Researcher: The target is the 14-3-3-like protein GF14 iota, isoform X1, from Camelina sativa, possibly just one domain. The binder is a nanobody, numbered sequentially along its chain.

Target: MSSSGSDKERETFVYMTKLSEQAERYDEMVETMKKVARVNSELTVEERNRLSVGYKNVIRARRASWKIMSSIKQNEECKGNESNVKHIKGYRQKVEDELANICQDILKPH

Starting nanobody: QVQLVESGGGLVQSGDSLRLSCTASGRFKYIDSVGWYRQAPGKRRELVADIDDDGGTNYADSVKGRFTISRDNTKDTVYLQMNSLKPEDTAVYYCNAKYALGRLQYWGKGTQVTVSS

Backbone model:
Amino acid sequence: MSSSGSDKERETFVYMTKLSEQAERYDEMVETMKKVARVNSELTVEERNRLSVGYKNVIRARRASWKIMSSIKQNEECKGNESNVKHIKGYRQKVEDELANICQDILKPH
Amino acid sequence: QVQLVESGGGLVQSGDSLRLSCTASGRFKYIDSVGWYRQAPGKRRELVADIDDDGGTNYADSVKGRFTISRDNTKDTVYLQMNSLKPEDTAVYYCNAKYALGRLQYWGKGTQVTVSS
Repeated sequence: MSSSGSDKERETFVYMTKLSEQAERYDEMVETMKKVARVNSELTVEERNRLSVGYKNVIRARRASWKIMSSIKQNEECKGNESNVKHIKGYRQKVEDELANICQDILKPH
Repeated sequence: QVQLVESGGGLVQSGDSLRLSCTASGRFKYIDSVGWYRQAPGKRRELVADIDDDGGTNYADSVKGRFTISRDNTKDTVYLQMNSLKPEDTAVYYCNAKYALGRLQYWGKGTQVTVSS
């Protein structure tokens, strides 16, 4: 029954993942679940399902951000605001890069 | 790494129906955006239908009214219902999943559909 330092650490990470899910803080949820996986290489079925929920929400949020930036870009193009269009493209690229990194993280074997 | 598994192909007669399935296998089964493509011998691969994560669909003109793409979010599976099949529909059908706005794409191995007259 004894808990080692890593067992207690794992239990804390699992609990924090549940809290972050309830609080709808999905970026933190995903990062905390990754810590669980690092302590123990195998996740339970429930833990894998939570990780999936977390990633789905993180991806959805980035896609929503991308759609917003694209809508704003279109409006600024119609107004002829070339400087703002350039700024929006840069910011949208940042969101695109984040989304790509998140998807690569999901799809890599571990 | 994700693998896409197609199923449901086969040999059928003109006028028959088939349903193709595409399921992600591996650690993460989420399918973000899916397209069905087909390639007949000697022809280029062409889009048949696609569906995004919001349920928006698009179809090639040659299959409108006969084929239906759908997804079951509870099973993380995308289907292509093919009705009123014609010999011209004979091809290898491939599932294509897109992530990160198309920066990451995965292809299945394909499933053969053969429609005899």

Where is the site?

Modeller: It is mostly helical, spanning target residues 52 to 66 and 93 to 109. All structures and binding effects here are computed rather than measured.

Researcher: Is mutating the binder's lysine 29 to glutamine, in CDR1, deleterious to binding?

Modeller: No, it is predicted to be advantageous, and it carries forward. Lys29 has no steady contact, while glutamine grazes target Ser52 and Lys56. Removing a positive charge near Lys56 may help. Elsewhere, binder Arg27 gains packing and a hydrogen bond with target Ile106, while binder Arg103 loses its salt bridge to target Glu96.

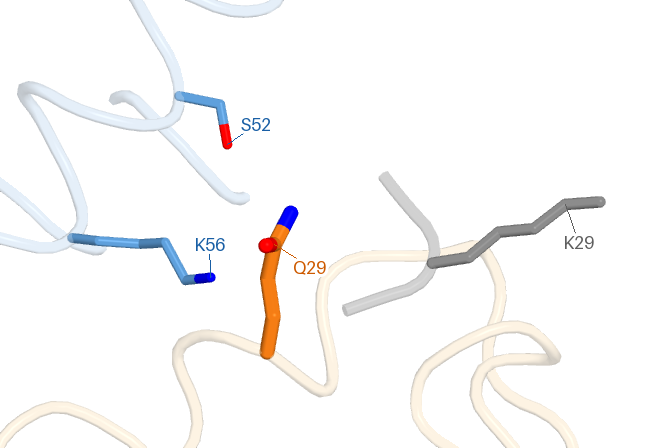
Lysine 29 (gray, overlaid on the new pose) to glutamine (orange), with target Ser52 and Lys56 in blue. The close-ups each come from a single predicted structure, whose polar contacts are dashed; the text counts only contacts that most of the models share.

Researcher: Should I prioritize alanine 100 to threonine, in CDR3?

Modeller: No, predicted binding falls sharply against the best design so far. The binder's alanine nestles against target Leu99, Ala100 and Cys103, and threonine yields no reliable pose. The spot is probably too tight for a branched, polar side chain.

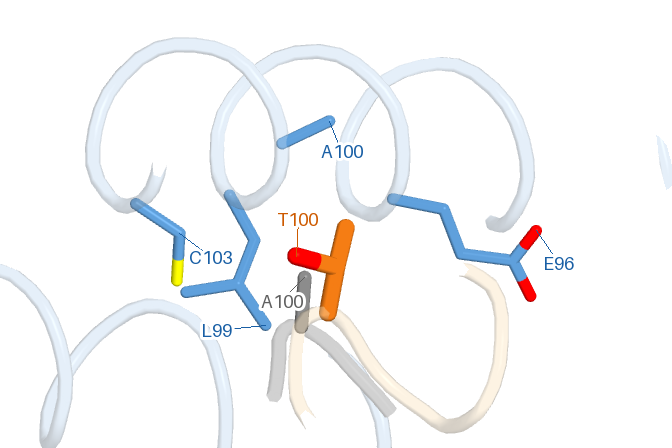
Alanine 100 to threonine, with target Glu96, Leu99, Ala100 and Cys103.

Researcher: Does tyrosine 30 to leucine, in CDR1, reduce the binder's hold?

Modeller: Yes, the predicted hold is greatly reduced. Tyrosine packs against target Tyr55, Lys56, Ile59 and Ile106 and hydrogen-bonds to Ser52, while its backbone bonds to Arg63. With leucine, the binder cannot be placed confidently, suggesting that hydrophobicity alone is insufficient.

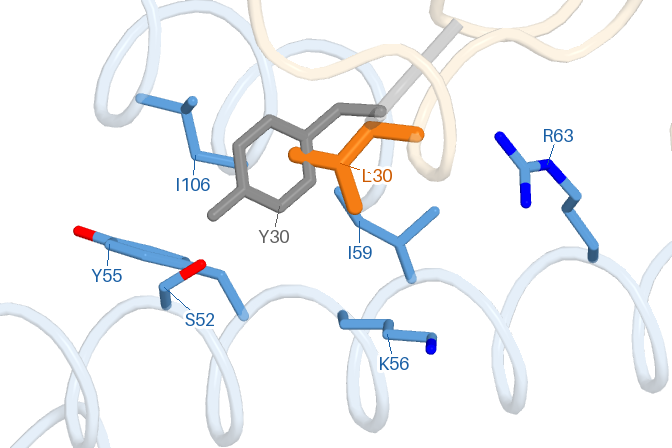
Tyrosine 30 to leucine, with target Ser52, Tyr55, Lys56, Ile59, Arg63 and Ile106.

Researcher: What is the expected outcome of aspartate 53 to serine, in CDR2?

Modeller: Probably unchanged binding, so aspartate stays. Its salt bridge to target Arg63 becomes a hydrogen bond. Small gains elsewhere, including a bond from binder Gln29 to target Ser52, may offset the lost charge.

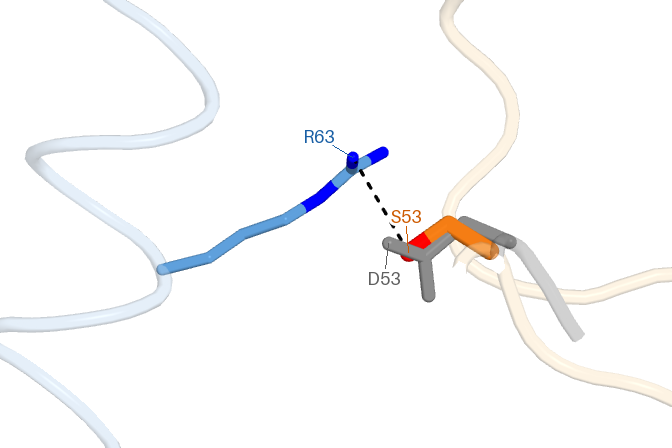
Aspartate 53 to serine, with target Arg63.

Researcher: Is changing both aspartate 32 and aspartate 54 to asparagine harmful or helpful?

Modeller: Harmful, by prediction. In CDR1, binder Asp32's salt bridge to target Arg63 becomes a hydrogen bond. In CDR2, position 54 loses a faint contact with target Lys67. Removing negative charge beside these basic residues may be the cost, though neither mutation is isolated.

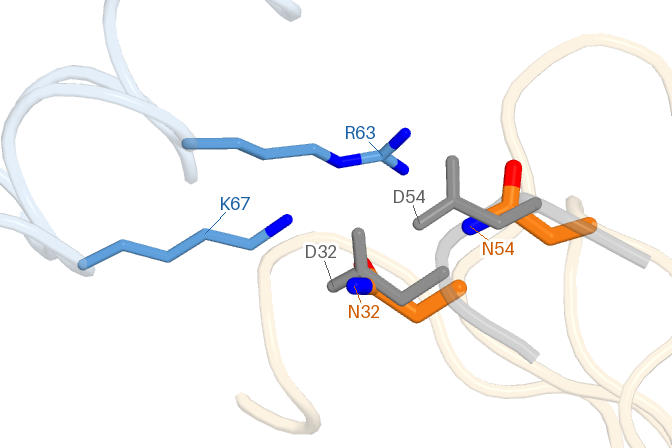
Aspartates 32 and 54 to asparagine, with target Arg63 and Lys67.

Researcher: Does leucine 104 to tyrosine, in CDR3, make a better or a worse binder?

Modeller: A better one in the model, and it becomes the best design so far. Leucine rests against target Cys103 and Gln104. Tyrosine covers target Ala100, Cys103 and Leu107 and hydrogen-bonds to that alanine's backbone. The broad ring and added bond plausibly outweigh packing lost by binder Val2 and Tyr99.

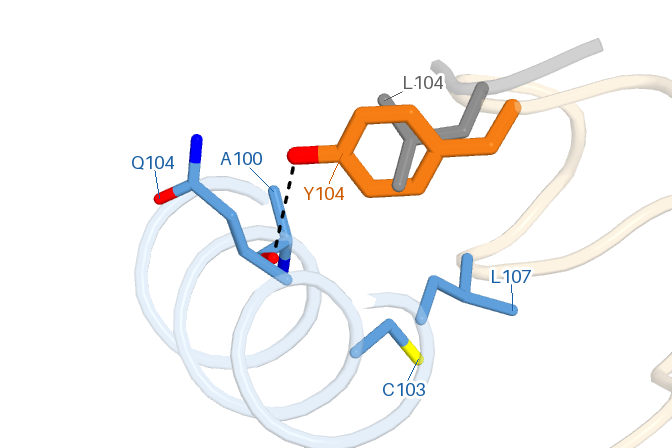
Leucine 104 to tyrosine, with target Ala100, Cys103, Gln104 and Leu107.

Researcher: Is leucine 101 to glycine, in CDR3, deleterious?

Modeller: Yes, it is predicted to be severely deleterious. Leucine lies against target Trp66 and Leu99, and no dependable pose emerges with glycine. Losing the side chain presumably uncovers this hydrophobic patch and may loosen the loop.

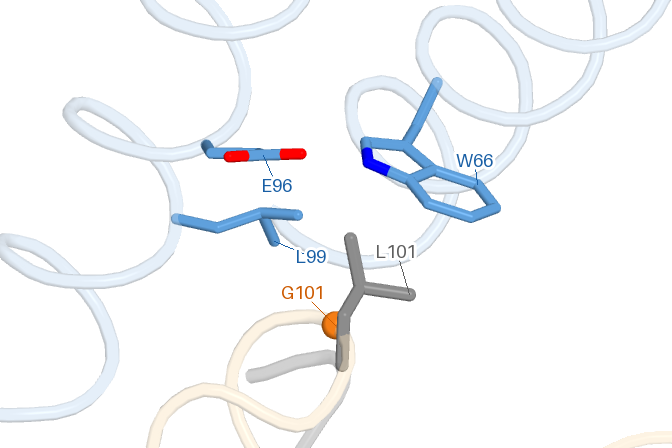
Leucine 101 to glycine, with target Trp66, Glu96 and Leu99.

Researcher: Should I prioritize tyrosine 30 to asparagine?

Modeller: No, computed binding drops steeply, and the pose becomes uncertain. Asparagine can form hydrogen bonds, but is probably too short and polar to replace the ring against target Tyr55, Ile59 and Ile106.

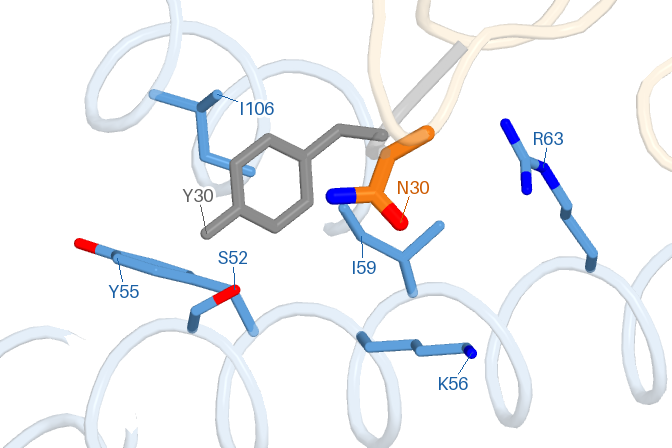
Tyrosine 30 to asparagine, with target Ser52, Tyr55, Lys56, Ile59, Arg63 and Ile106.

Researcher: Does tyrosine 106 to asparagine, in CDR3, weaken the hold?

Modeller: Yes, the modelled hold is far weaker. Tyrosine packs against target Leu107, and asparagine gives no trustworthy pose. The ring may shield that leucine or support the binder's loop in a way a small amide cannot.

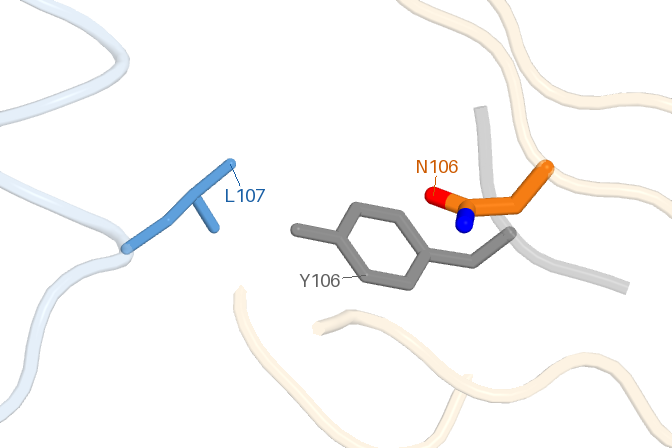
Tyrosine 106 to asparagine, with target Leu107.

Researcher: What is expected from aspartate 53 to threonine with tyrosine 104 to lysine?

Modeller: Probably much diminished binding. Threonine only brushes target Arg63, without the salt bridge. Lysine still meets target Leu107, but loses the backbone hydrogen bond and the packing on target Ala100 and Cys103. Binder Arg103 regains its salt bridge to target Glu96, apparently without compensating. Serine's tolerance at 53 casts suspicion on the lysine, but threonine could contribute too.

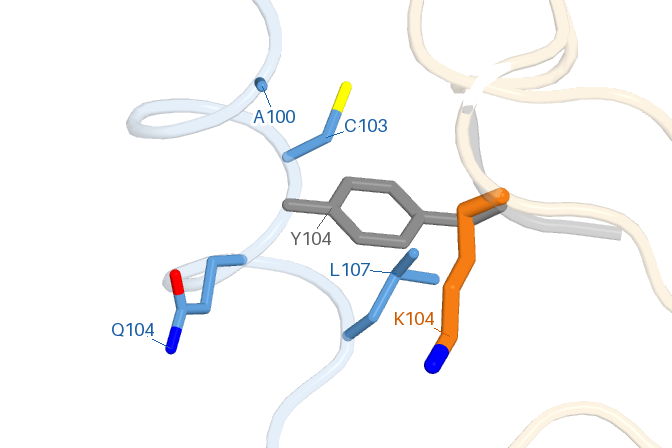
Tyrosine 104 to lysine, with target Ala100, Cys103, Gln104 and Leu107.

Researcher: Is leucine 101 to asparagine with tyrosine 104 to methionine harmful or helpful?

Modeller: Very harmful, the prediction suggests, with no convincing pose. Asparagine replaces a hydrophobic partner of target Trp66 and Leu99 with a polar one, while methionine lacks tyrosine's ring and hydroxyl. Either could be responsible.

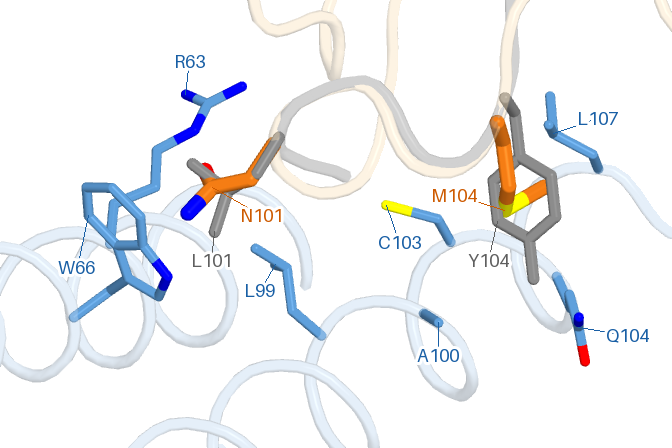
Leucine 101 to asparagine and tyrosine 104 to methionine, with target Trp66, Leu99, Ala100, Cys103 and Leu107.

Researcher: Does tyrosine 99 to phenylalanine with tyrosine 106 to glycine make a better or a worse binder?

Modeller: A far worse one, as computed. Both CDR3 tyrosines lean on target Leu107, and this design has no credible placement. Losing the ring at 106 echoes the asparagine result there, but phenylalanine's own effect is unknown.

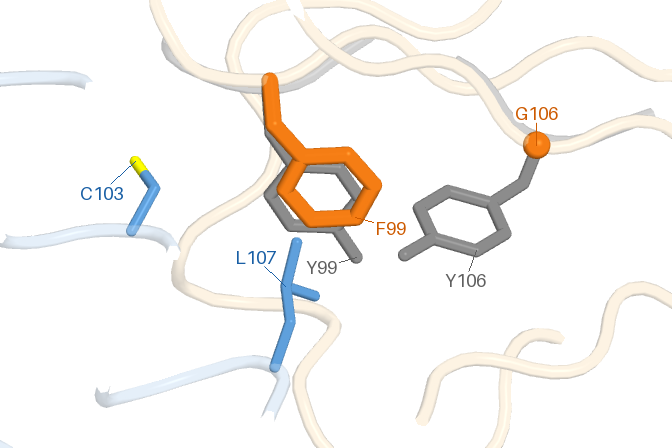
Tyrosine 99 to phenylalanine and tyrosine 106 to glycine, with target Cys103 and Leu107.

Researcher: Is tyrosine 30 to methionine deleterious?

Modeller: Yes, strongly so in the prediction. Methionine keeps most of the packing, but loses contact with target Lys56 and the hydrogen bond to Ser52. Binder Ile31 also loses its backbone bond to target Arg63. A flexible chain seems a poor substitute for a rigid, hydroxyl-bearing ring.

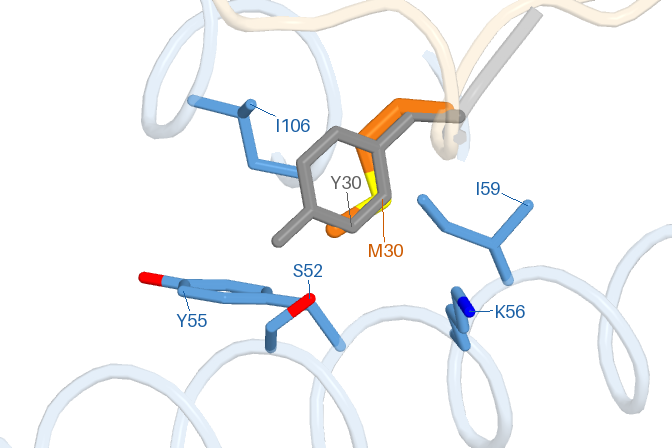
Tyrosine 30 to methionine, with target Ser52, Tyr55, Lys56, Ile59 and Ile106.

Researcher: Should I prioritize tyrosine 104 to serine with tyrosine 106 to asparagine?

Modeller: No, expected binding falls a long way, leaving the pose unresolved. Both rings that cover target Leu107 from these positions give way to small polar groups. Asparagine at 106 does comparable damage alone, so serine's share is unclear.

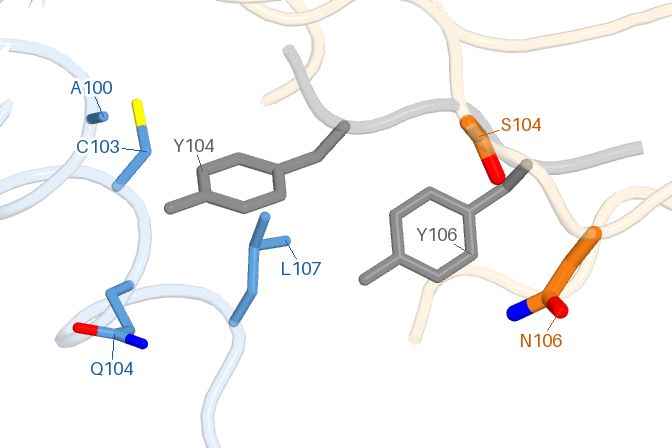
Tyrosine 104 to serine and tyrosine 106 to asparagine, overlaid on the earlier pose, with target Ala100, Cys103, Gln104 and Leu107.

Researcher: Does tyrosine 30 to histidine with aspartate 54 to glutamate reduce the hold?

Modeller: Yes, the predicted hold is reduced. Histidine preserves tyrosine's packing partners but not its hydrogen bond to target Ser52. Glutamate loses the light touch on target Lys67, and binder Gln29 stops packing against target Lys56. Keeping a ring may explain the milder loss than with other replacements at 30, though the mutations cannot be separated.

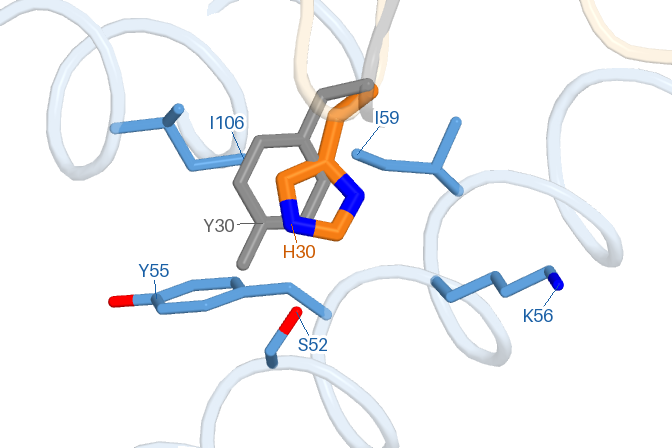
Tyrosine 30 to histidine, with target Ser52, Tyr55, Lys56, Ile59 and Ile106.

Researcher: What is the expected outcome of phenylalanine 28 to leucine with isoleucine 31 to threonine, both in CDR1?

Modeller: Probably improved binding, and both carry forward. Position 28 has no lasting target contact either way, and 31 keeps its backbone hydrogen bond to target Arg63. The contacts do not explain the gain or assign it to either mutation.

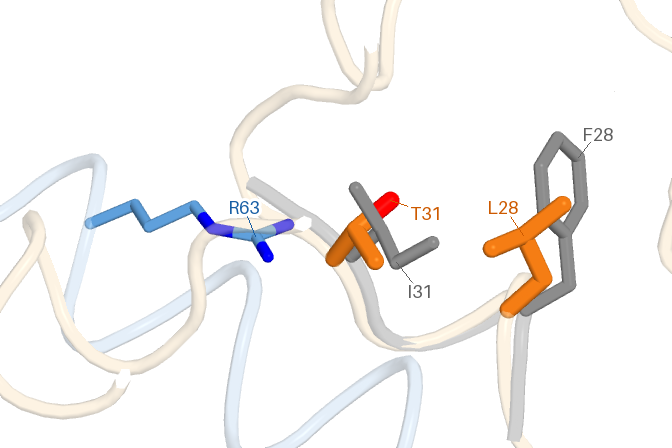
Phenylalanine 28 to leucine and isoleucine 31 to threonine, with target Arg63.

Researcher: Which design is best overall?

Modeller: That one, combining Leu28, Gln29, Thr31 and Tyr104. It has a confidently modelled interface and is predicted to bind far better than the start.

Its sequence: QVQLVESGGGLVQSGDSLRLSCTASGRLQYTDSVGWYRQAPGKRRELVADIDDDGGTNYADSVKGRFTISRDNTKDTVYLQMNSLKPEDTAVYYCNAKYALGRYQYWGKGTQVTVSS

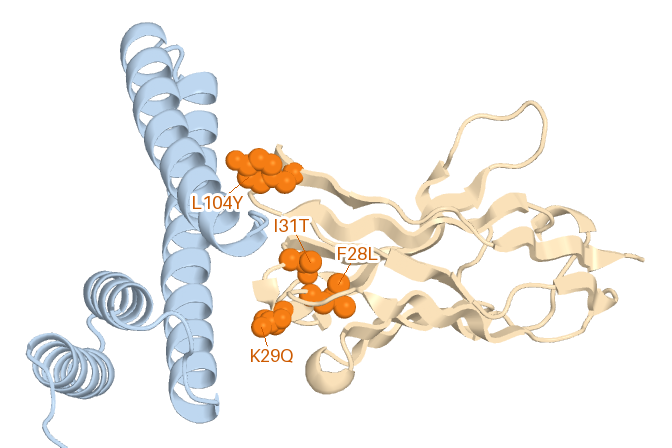
The final complex, with the target pale blue, the binder pale orange and the mutated side chains as orange spheres.

Researcher: What does this target want from a binder?

Modeller: In CDR1, the predictions favor Tyr30, whose ring covers target Tyr55, Lys56, Ile59 and Ile106 while it hydrogen-bonds to Ser52, and neutral glutamine over lysine at 29. Target Arg63 pairs with binder Asp32 and Asp53, although serine is tolerated at 53.

In CDR3, they favor small alanine at 100, hydrophobic leucine at 101 against target Trp66 and Leu99, and tyrosines at 104 and 106 around target Leu107, with Tyr104 also bonding to the target's backbone.

They argue against replacing Tyr30, enlarging the binder's Ala100, putting small or polar residues at 101 or 106, and neutralizing Asp32 and Asp54 together.